Designing a minibinder against a helix-turn-helix domain containing protein from an uncultured Caudovirales phage

Target sequence: MSARARATDPWTSMDAAMRVATQPLKSRILYLFEEHRYPLTDEQLIALYRKQAISYRWSLASDSGIRSRRSELVDEGELIDTGRTELTVSGRHTTLWGLPWLLS

Starting binder: NDESSEEKGKRLSKKNRAIVSKYLDDFKKETKGKPTEKQADEYLKELKKAIRKLIDENFPDYSEGEREAILKNLYKGMKALFYNYIAEMKAKN

The predicted pose of the binder on its target:
């Protein structure tokens, strides 16, 4: 059975969710998306993480660490590219990421 | 206590599967091949409580919101198992 087939099976999907749960940074990122209830760019996610880390006394995470864990969550299907973008202050378009089940 | 995050994940996955299997098995037996969404939702409500307890016991240092997010991710799979079974039985009947 391929890793891709595993990811679509509900049993292996729950296994993956539990694996993500034991990785604190990924779990915190998913929590932030759930609590925010609206898509976030990476820059917005990083800013939100920094704010909430103070409040919740989470360990600091680097910008690149947060981006990497977000990318892994997208690869794993826990977050998706919403197909929407937002402009940065420099005028670049950046992807809005979101929870799949909140985008309907 | 030297359990790694990976070992913890495997252990909890095994416990999750055992609990989910029990509820799914009971659902299949009690509905006698004619399951409904209402029945599934009743079983899923109790299953969710059981899995919430597992999460609360194993992630005590997480916030309530963090534990709820974990449960929501697991619930997607739980609901799929129950509803896939309903679809399977409708196709056979």

Every structure and every judgment of binding here comes from a computed prediction, not a measurement.

1. The first candidate puts K8L and R17G into helix 1 of the starting binder, which is the parent until something improves on it. Lys8 rests on target Thr22, while Arg17 lies against target Trp11 and forms a salt bridge with Asp15. Following these substitutions, the binder is predicted to bind more weakly, and both are dropped. Leu8 still meets Thr22, but Gly17 hardly reaches Trp11. Losing arginine's reach and charge is a likely cause, though the two changes cannot be separated.

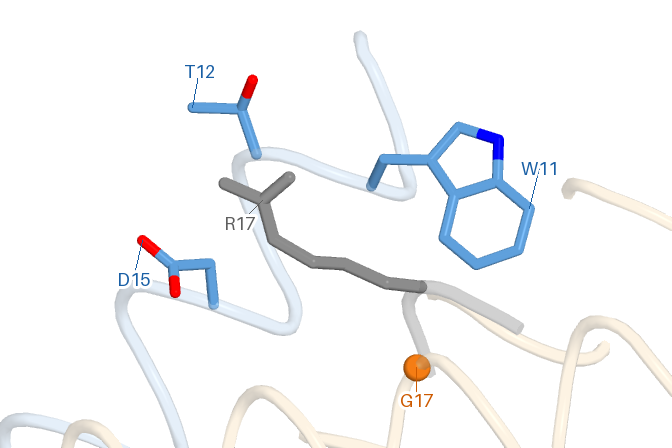
R17G near target Trp11, Thr12 and Asp15, with the old side chain gray, the new residue orange and the target blue. In every panel, a dashed line is a polar contact in that particular model; the text goes by what most predictions agree on, which may be fewer bonds.

2. F59Q and Y62T alter the binder loop before helix 3, where Phe59 covers target Ala21 and Thr22, and Tyr62 hydrogen-bonds to the Ala21 backbone. As a variant of the parent, this is a weaker predicted binder and is set aside. Gln59 keeps only Ala21, which Thr62 merely grazes. Smaller polar residues probably cannot replace the two rings, and threonine looks too short to make the hydrogen bond.

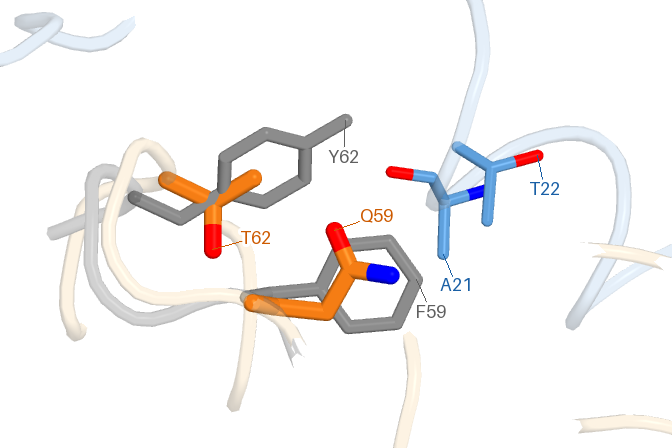
F59Q and Y62T by target Ala21 and Thr22, with the parent laid onto the new pose.

3. R17F replaces the binder arginine serving target Trp11 and Asp15, and L81E replaces a helix 3 leucine lying on target Pro10 and Trp11. It would seem that the pair leaves predicted affinity far lower, so the parent stands. No reliable pose emerges from which to read contacts. Plausibly, removing a salt bridge while pushing a carboxylate against nonpolar rings costs too much.

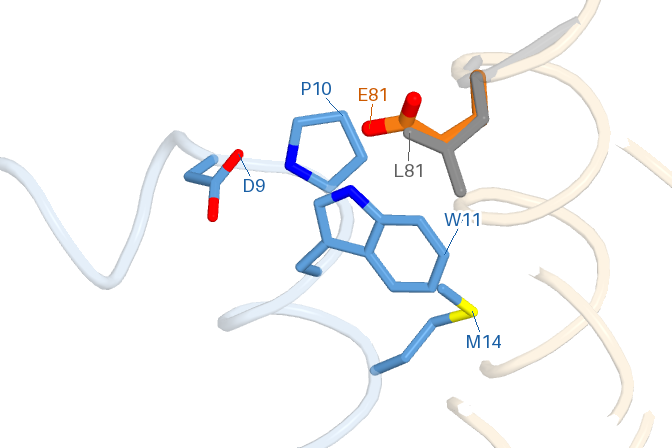
L81E laid onto the parent's pose, beside target Asp9, Pro10, Trp11 and Met14.

4. E66I and L74Y both fall in binder helix 3. Glu66 touches target Tyr31 and hydrogen-bonds to Trp58, and Leu74 sits among target Met14, Ala17 and Met18. Compared with the parent, these substitutions produce tighter predicted binding, and both carry forward. Ile66 gives up the hydrogen bond but contacts target Arg28, Tyr31 and Trp58, while Tyr74 keeps leucine's partners. Binder Ile55 and Met78 now reach Met18 and Met14 respectively, and binder Asn73 bonds to target Glu78. The gain may lie in this wider settling rather than in either side chain.

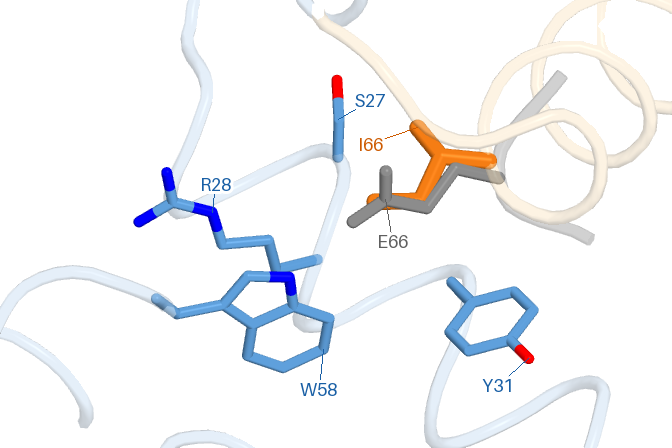
E66I among target Ser27, Arg28, Tyr31 and Trp58.

5. A80M and L81H come further along helix 3, where Ala80 touches target Pro10 and Leu81 now meets target Pro10, Trp11 and Met14. Judged against the parent, this candidate's modelled hold is neither firmer nor looser, and it is not adopted. Both new residues keep the old partners, although a few contacts lapse elsewhere. Histidine can remain neutral, which may let it stand in for leucine here.

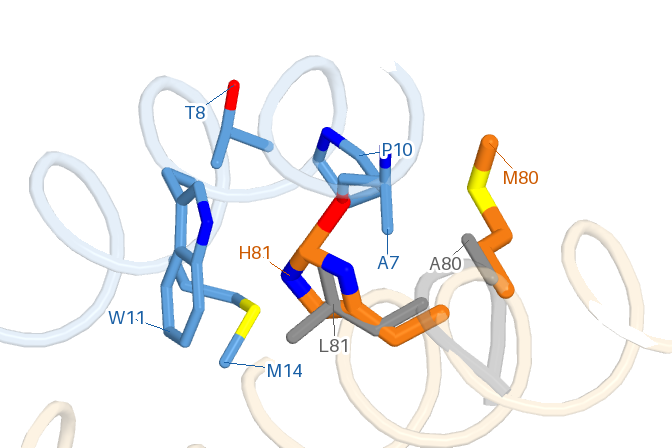
L81H and A80M with target Ala7, Thr8, Pro10, Trp11 and Met14.

6. I55A shortens a binder helix 2 residue that touches target Met18, and F59I removes the loop's ring from target Ala21 and Thr22. Following these changes, the binder is expected to bind more weakly, and neither is kept. Ala55 has no stable contact, while Ile59 meets Met18 and Ala21 but not Thr22. New helix 1 contacts appear, including hydrogen bonds, yet apparently do not repay the thinner hydrophobic packing.

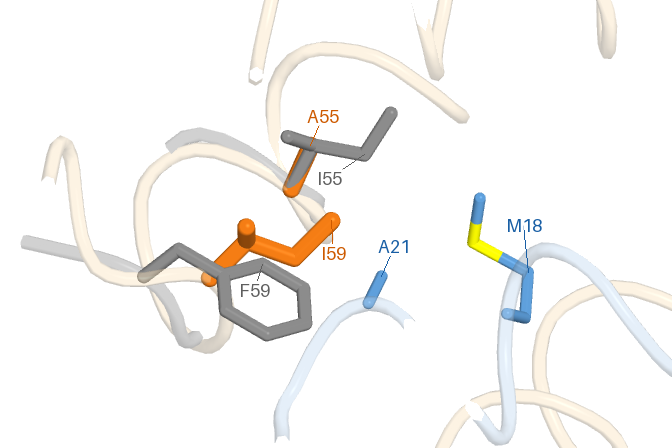
F59I and I55A near target Met18 and Ala21, with the parent laid onto the new pose.

7. K8Y and L81F put aromatic rings at opposite ends of the interface, replacing the lysine on target Thr22 and the leucine on target Pro10, Trp11 and Met14. This variant of the parent is a much weaker predicted binder and is discarded. The complex is too uncertain for contacts to explain why. A bulky ring may crowd either site, but that is conjecture.

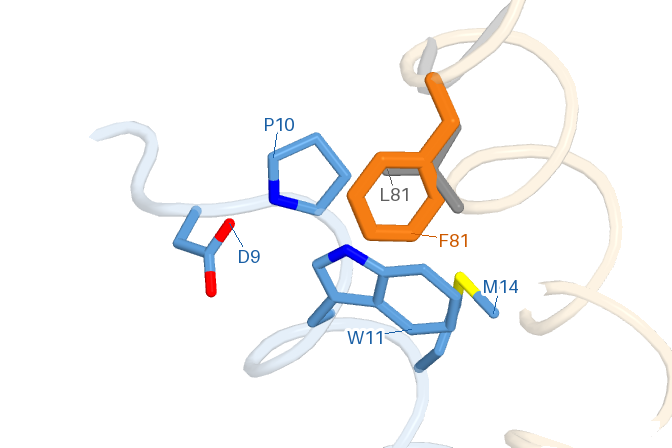
L81F laid onto the parent's pose, with target Asp9, Pro10, Trp11 and Met14.

8. R17N and Y62S shorten two binder side chains. Arg17 engages target Trp11 and Asp15, while Tyr62 bonds to the target's Ala21 backbone and leans on Pro24. The pair appears to leave computed affinity lower, so the parent stays. Asn17 retains Trp11 but offers Asp15 only a neutral hydrogen bond, and Ser62 loses steady contact altogether. Polarity alone seems a poor substitute for charge and reach.

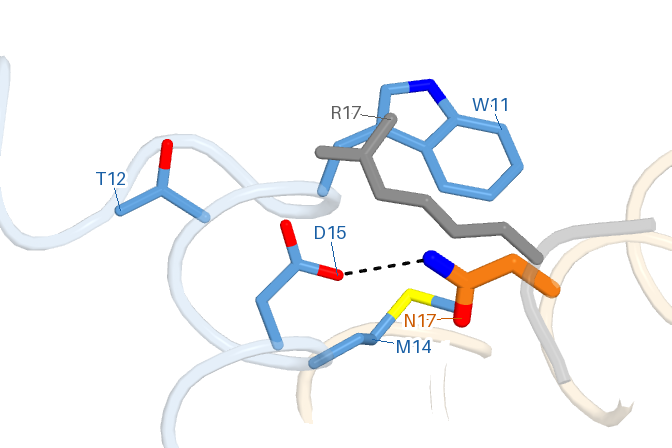
R17N beside target Trp11, Thr12, Met14 and Asp15.

9. S13F, Y74W and M78F enlarge three binder residues: Ser13 in helix 1 on target Asp15, and in helix 3, Tyr74 on target Met14, Ala17 and Met18 and Met78 on target Met14. Relative to the parent, they produce far looser predicted binding and are rejected. All three rings find contacts, and Trp74 even bonds to the Ala17 backbone. However, binder Arg17 loses its salt bridge and binder Ser5 a hydrogen bond to target Thr22, suggesting that the combined bulk unseats helix 1.

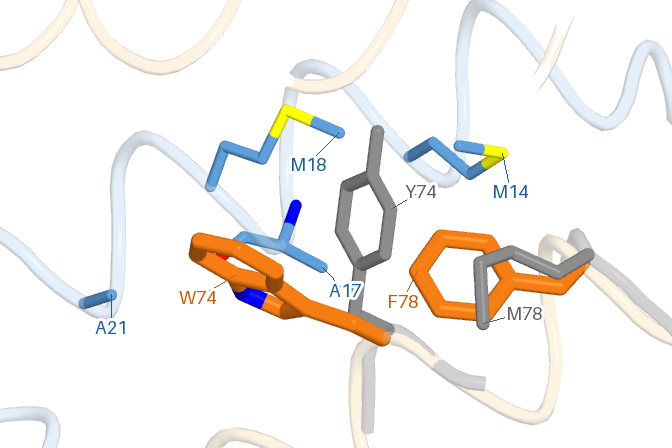
Y74W and M78F against target Met14, Ala17, Met18 and Ala21.

10. A69F enlarges a helix 3 alanine touching target Tyr31, and Y74L restores leucine where tyrosine meets target Met14, Ala17 and Met18. Judged against the parent, the predicted hold is firmer, and this candidate becomes the parent. Phe69 spreads across target Leu30, Tyr31 and Glu34, while Leu74 keeps both methionines. The new ring probably helps by covering surface that alanine cannot reach, though the reversion may contribute too.

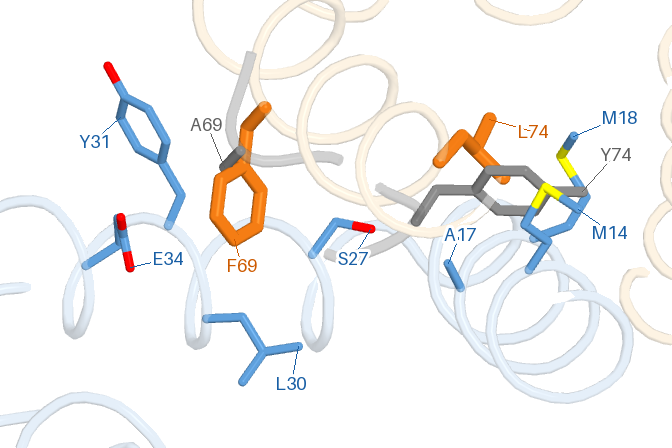
Y74L and A69F with target Met14, Ala17, Met18, Ser27, Leu30, Tyr31 and Glu34.

11. V20P changes a helix 1 valine on target Trp11 and Met14, and Y62L changes the loop tyrosine at target Ala21 and Pro24. Following these substitutions, the binder is modelled as binding far more weakly, and both are dropped. Pro20 keeps valine's partners, and Leu62 touches Pro24 but cannot bond to Ala21. Binder Ser5 and Lys8 also lose interactions with target Thr22. Proline may distort the helix, compounding the missing hydroxyl.

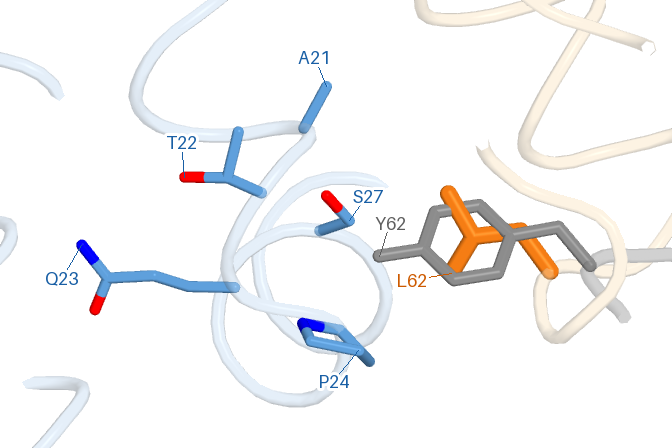
Y62L near target Ala21, Thr22, Gln23, Pro24 and Ser27.

12. S21G alters a helix 1 serine that only brushes target Trp11, and L81M replaces the leucine on target Pro10 and Trp11. As a variant of the parent, this is predicted to be about equally effective, and the parent is retained. Gly21 remains peripheral, while Met81 keeps both partners and adds target Met14. A flexible nonpolar chain seems to do much the same job as leucine.

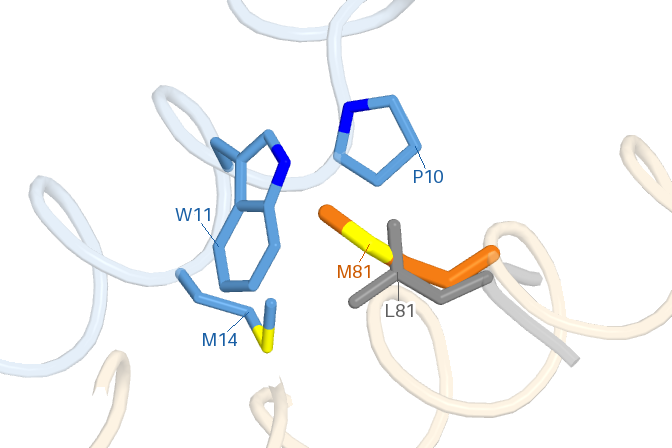
L81M against target Pro10, Trp11 and Met14.

13. F59Y adds a hydroxyl to the binder ring over target Ala21 and Thr22, and K72M replaces the helix 3 lysine paired with target Glu34. It would seem that they leave modelled affinity much lower, and neither survives. Tyr59 keeps its neighbours, but Met72 makes no lasting contact, and binder Ser5 loses its hydrogen bonds to Thr22. The missing salt bridge, a disturbance around Thr22, or both could be responsible.

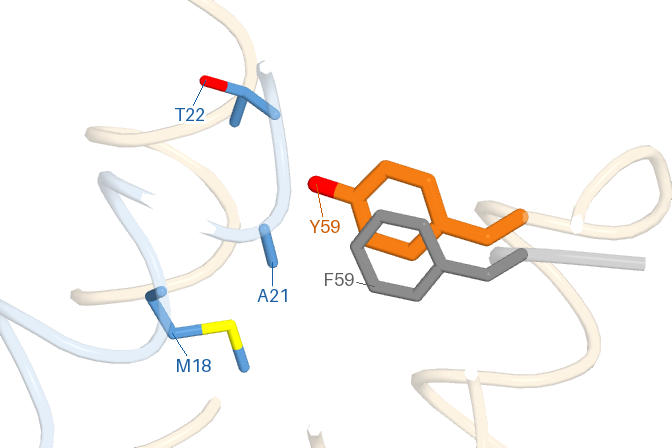
F59Y beside target Met18, Ala21 and Thr22.

14. K8D, S13F and L24Y run along binder helix 1. Lys8 rests on target Thr22, Ser13 now skims target Asp15 and Met18, and Leu24 skims target Trp11. Together they produce looser computed binding than the parent's and are not kept. Phe13 gains packing against target Asp15, Met18 and Arg19, but Asp8 nearly leaves Thr22 and Tyr24 stays marginal. Added surface at position 13 may not offset a poorer fit at Thr22.

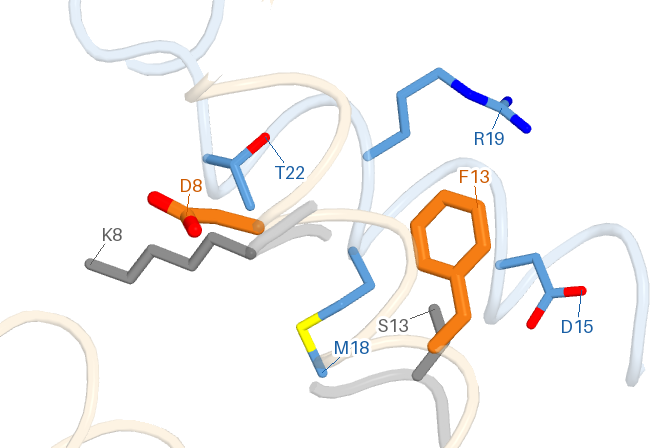
S13F and K8D with target Asp15, Met18, Arg19 and Thr22.

15. L12E, R17K and I66R replace the binder's helix 1 leucine on target Met18, its arginine on Trp11 and Asp15, and its isoleucine on Arg28, Tyr31 and Trp58. Against the parent, this candidate's predicted hold is far looser, and it is discarded. The pose shifts: Glu12 still meets Met18, Lys17 lacks the salt bridge, and Arg66 moves to target Leu30. Repulsion from target Arg28 and a charge against methionine are both plausible penalties.

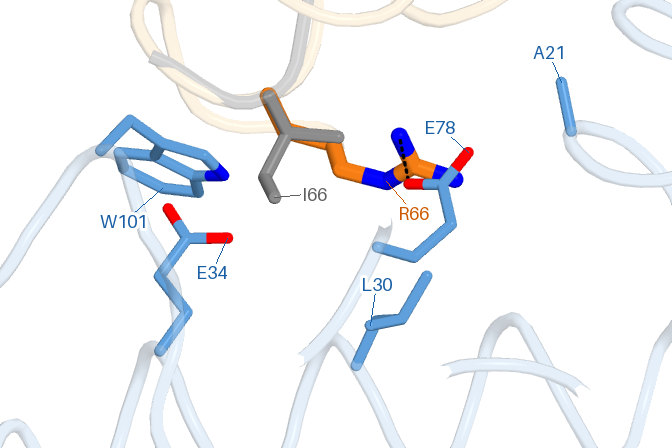
I66R with target Ala21, Leu30, Glu34, Glu78 and Trp101, the parent laid onto the new pose.

16. R52K and K53P change binder helix 2 residues with no steady hold on the target, while I66E returns glutamate to the site on target Arg28, Tyr31 and Trp58. Following these substitutions, the binder is predicted to bind more strongly, and all three carry forward. Glu66 recovers its hydrogen bond to Trp58 and forms a salt bridge with Arg28 that the starting design lacks. That pairing is an attractive explanation, but Lys52 and Pro53, though still off the interface, could help indirectly.

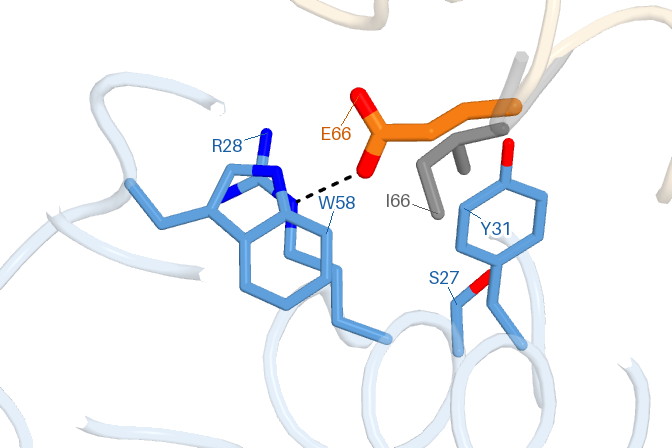
I66E among target Ser27, Arg28, Tyr31 and Trp58.

17. F59R and F69H replace two binder phenylalanines, one on target Ala21 and Thr22, the other on target Leu30, Tyr31 and Glu34. This variant is a far weaker predicted binder than the parent, which stays. Arg59 turns to target Pro24, and His69 keeps Tyr31 and hydrogen-bonds to Glu34 but lets go of Leu30. The new bond probably cannot make up for the lost nonpolar cover.

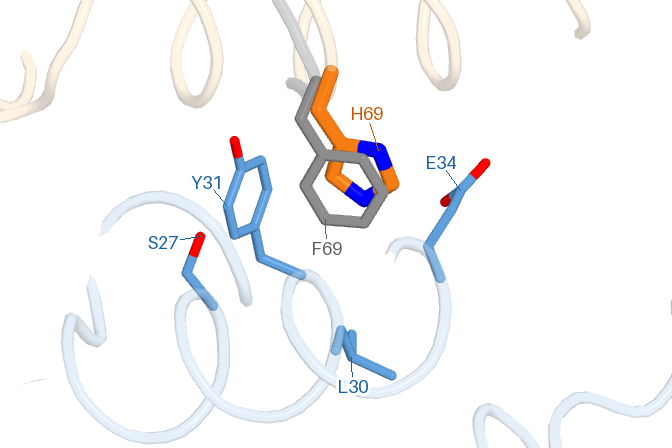
F69H by target Ser27, Leu30, Tyr31 and Glu34.

18. Y62L replaces the tyrosine that bonds to target Ala21 and now lies on Pro24 and Ser27, while G65L adds a side chain where helix 3 grazes target Tyr31. The pair appears to leave predicted affinity far lower and is dropped. Leu62 keeps only Pro24, and Leu65 scarcely reaches target Tyr31 and Tyr56. Losing the tyrosine's backbone bond is again a likely factor, with little gained in exchange.

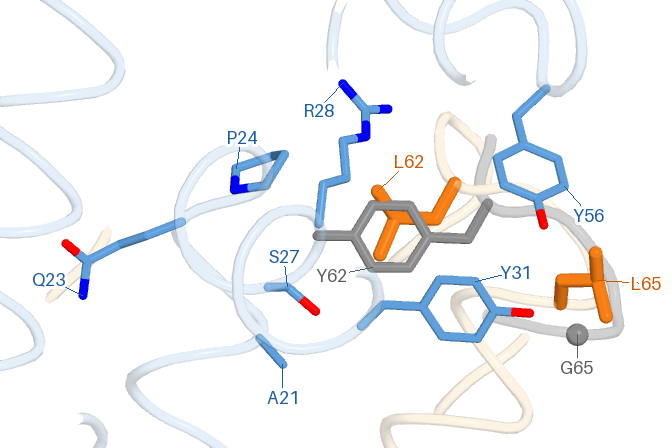
Y62L and G65L near target Ala21, Pro24, Ser27, Tyr31 and Tyr56.

The best design is candidate 16, which has a confidently modelled interface and is predicted to bind far better than the start. Because positions 66 and 74 revert, it differs only by R52K, K53P and A69F.

Final binder: NDESSEEKGKRLSKKNRAIVSKYLDDFKKETKGKPTEKQADEYLKELKKAIKPLIDENFPDYSEGEREFILKNLYKGMKALFYNYIAEMKAKN

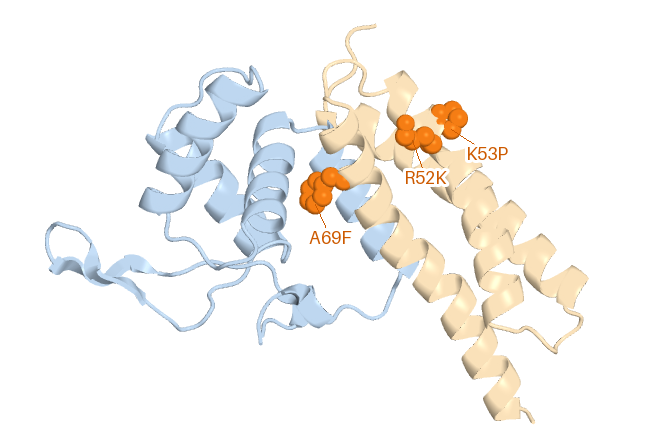
The final complex, with the target pale blue, the binder pale orange and side chains that differ from the start as orange spheres.

The predictions favor a largely nonpolar binder face held by well-placed polar contacts, although no substitution is tested alone. Binder Leu12, Val20, Ile55 and Leu74 supply medium-sized hydrophobic chains for target Met14 and Met18. Binder Leu81 covers target Pro10 and Trp11, where methionine or histidine also seems tolerable. Aromatic rings are favored at three sites: Phe59 over target Ala21 and Thr22, Tyr62 bonding to the Ala21 backbone, and Phe69 across target Leu30, Tyr31 and Glu34.

Around these, the favored design pairs binder Arg17, Glu66 and Lys72 with target Asp15, Arg28 and Glu34 respectively, and keeps binder Ser5 and Lys8 on target Thr22. Isoleucine is also workable at 66. The predictions disfavor combinations that replace the loop aromatics or Arg17, remove Lys72, put acids at 8, 12 or 81 or arginine at 66, introduce proline into helix 1, or crowd several large rings around the target's methionines.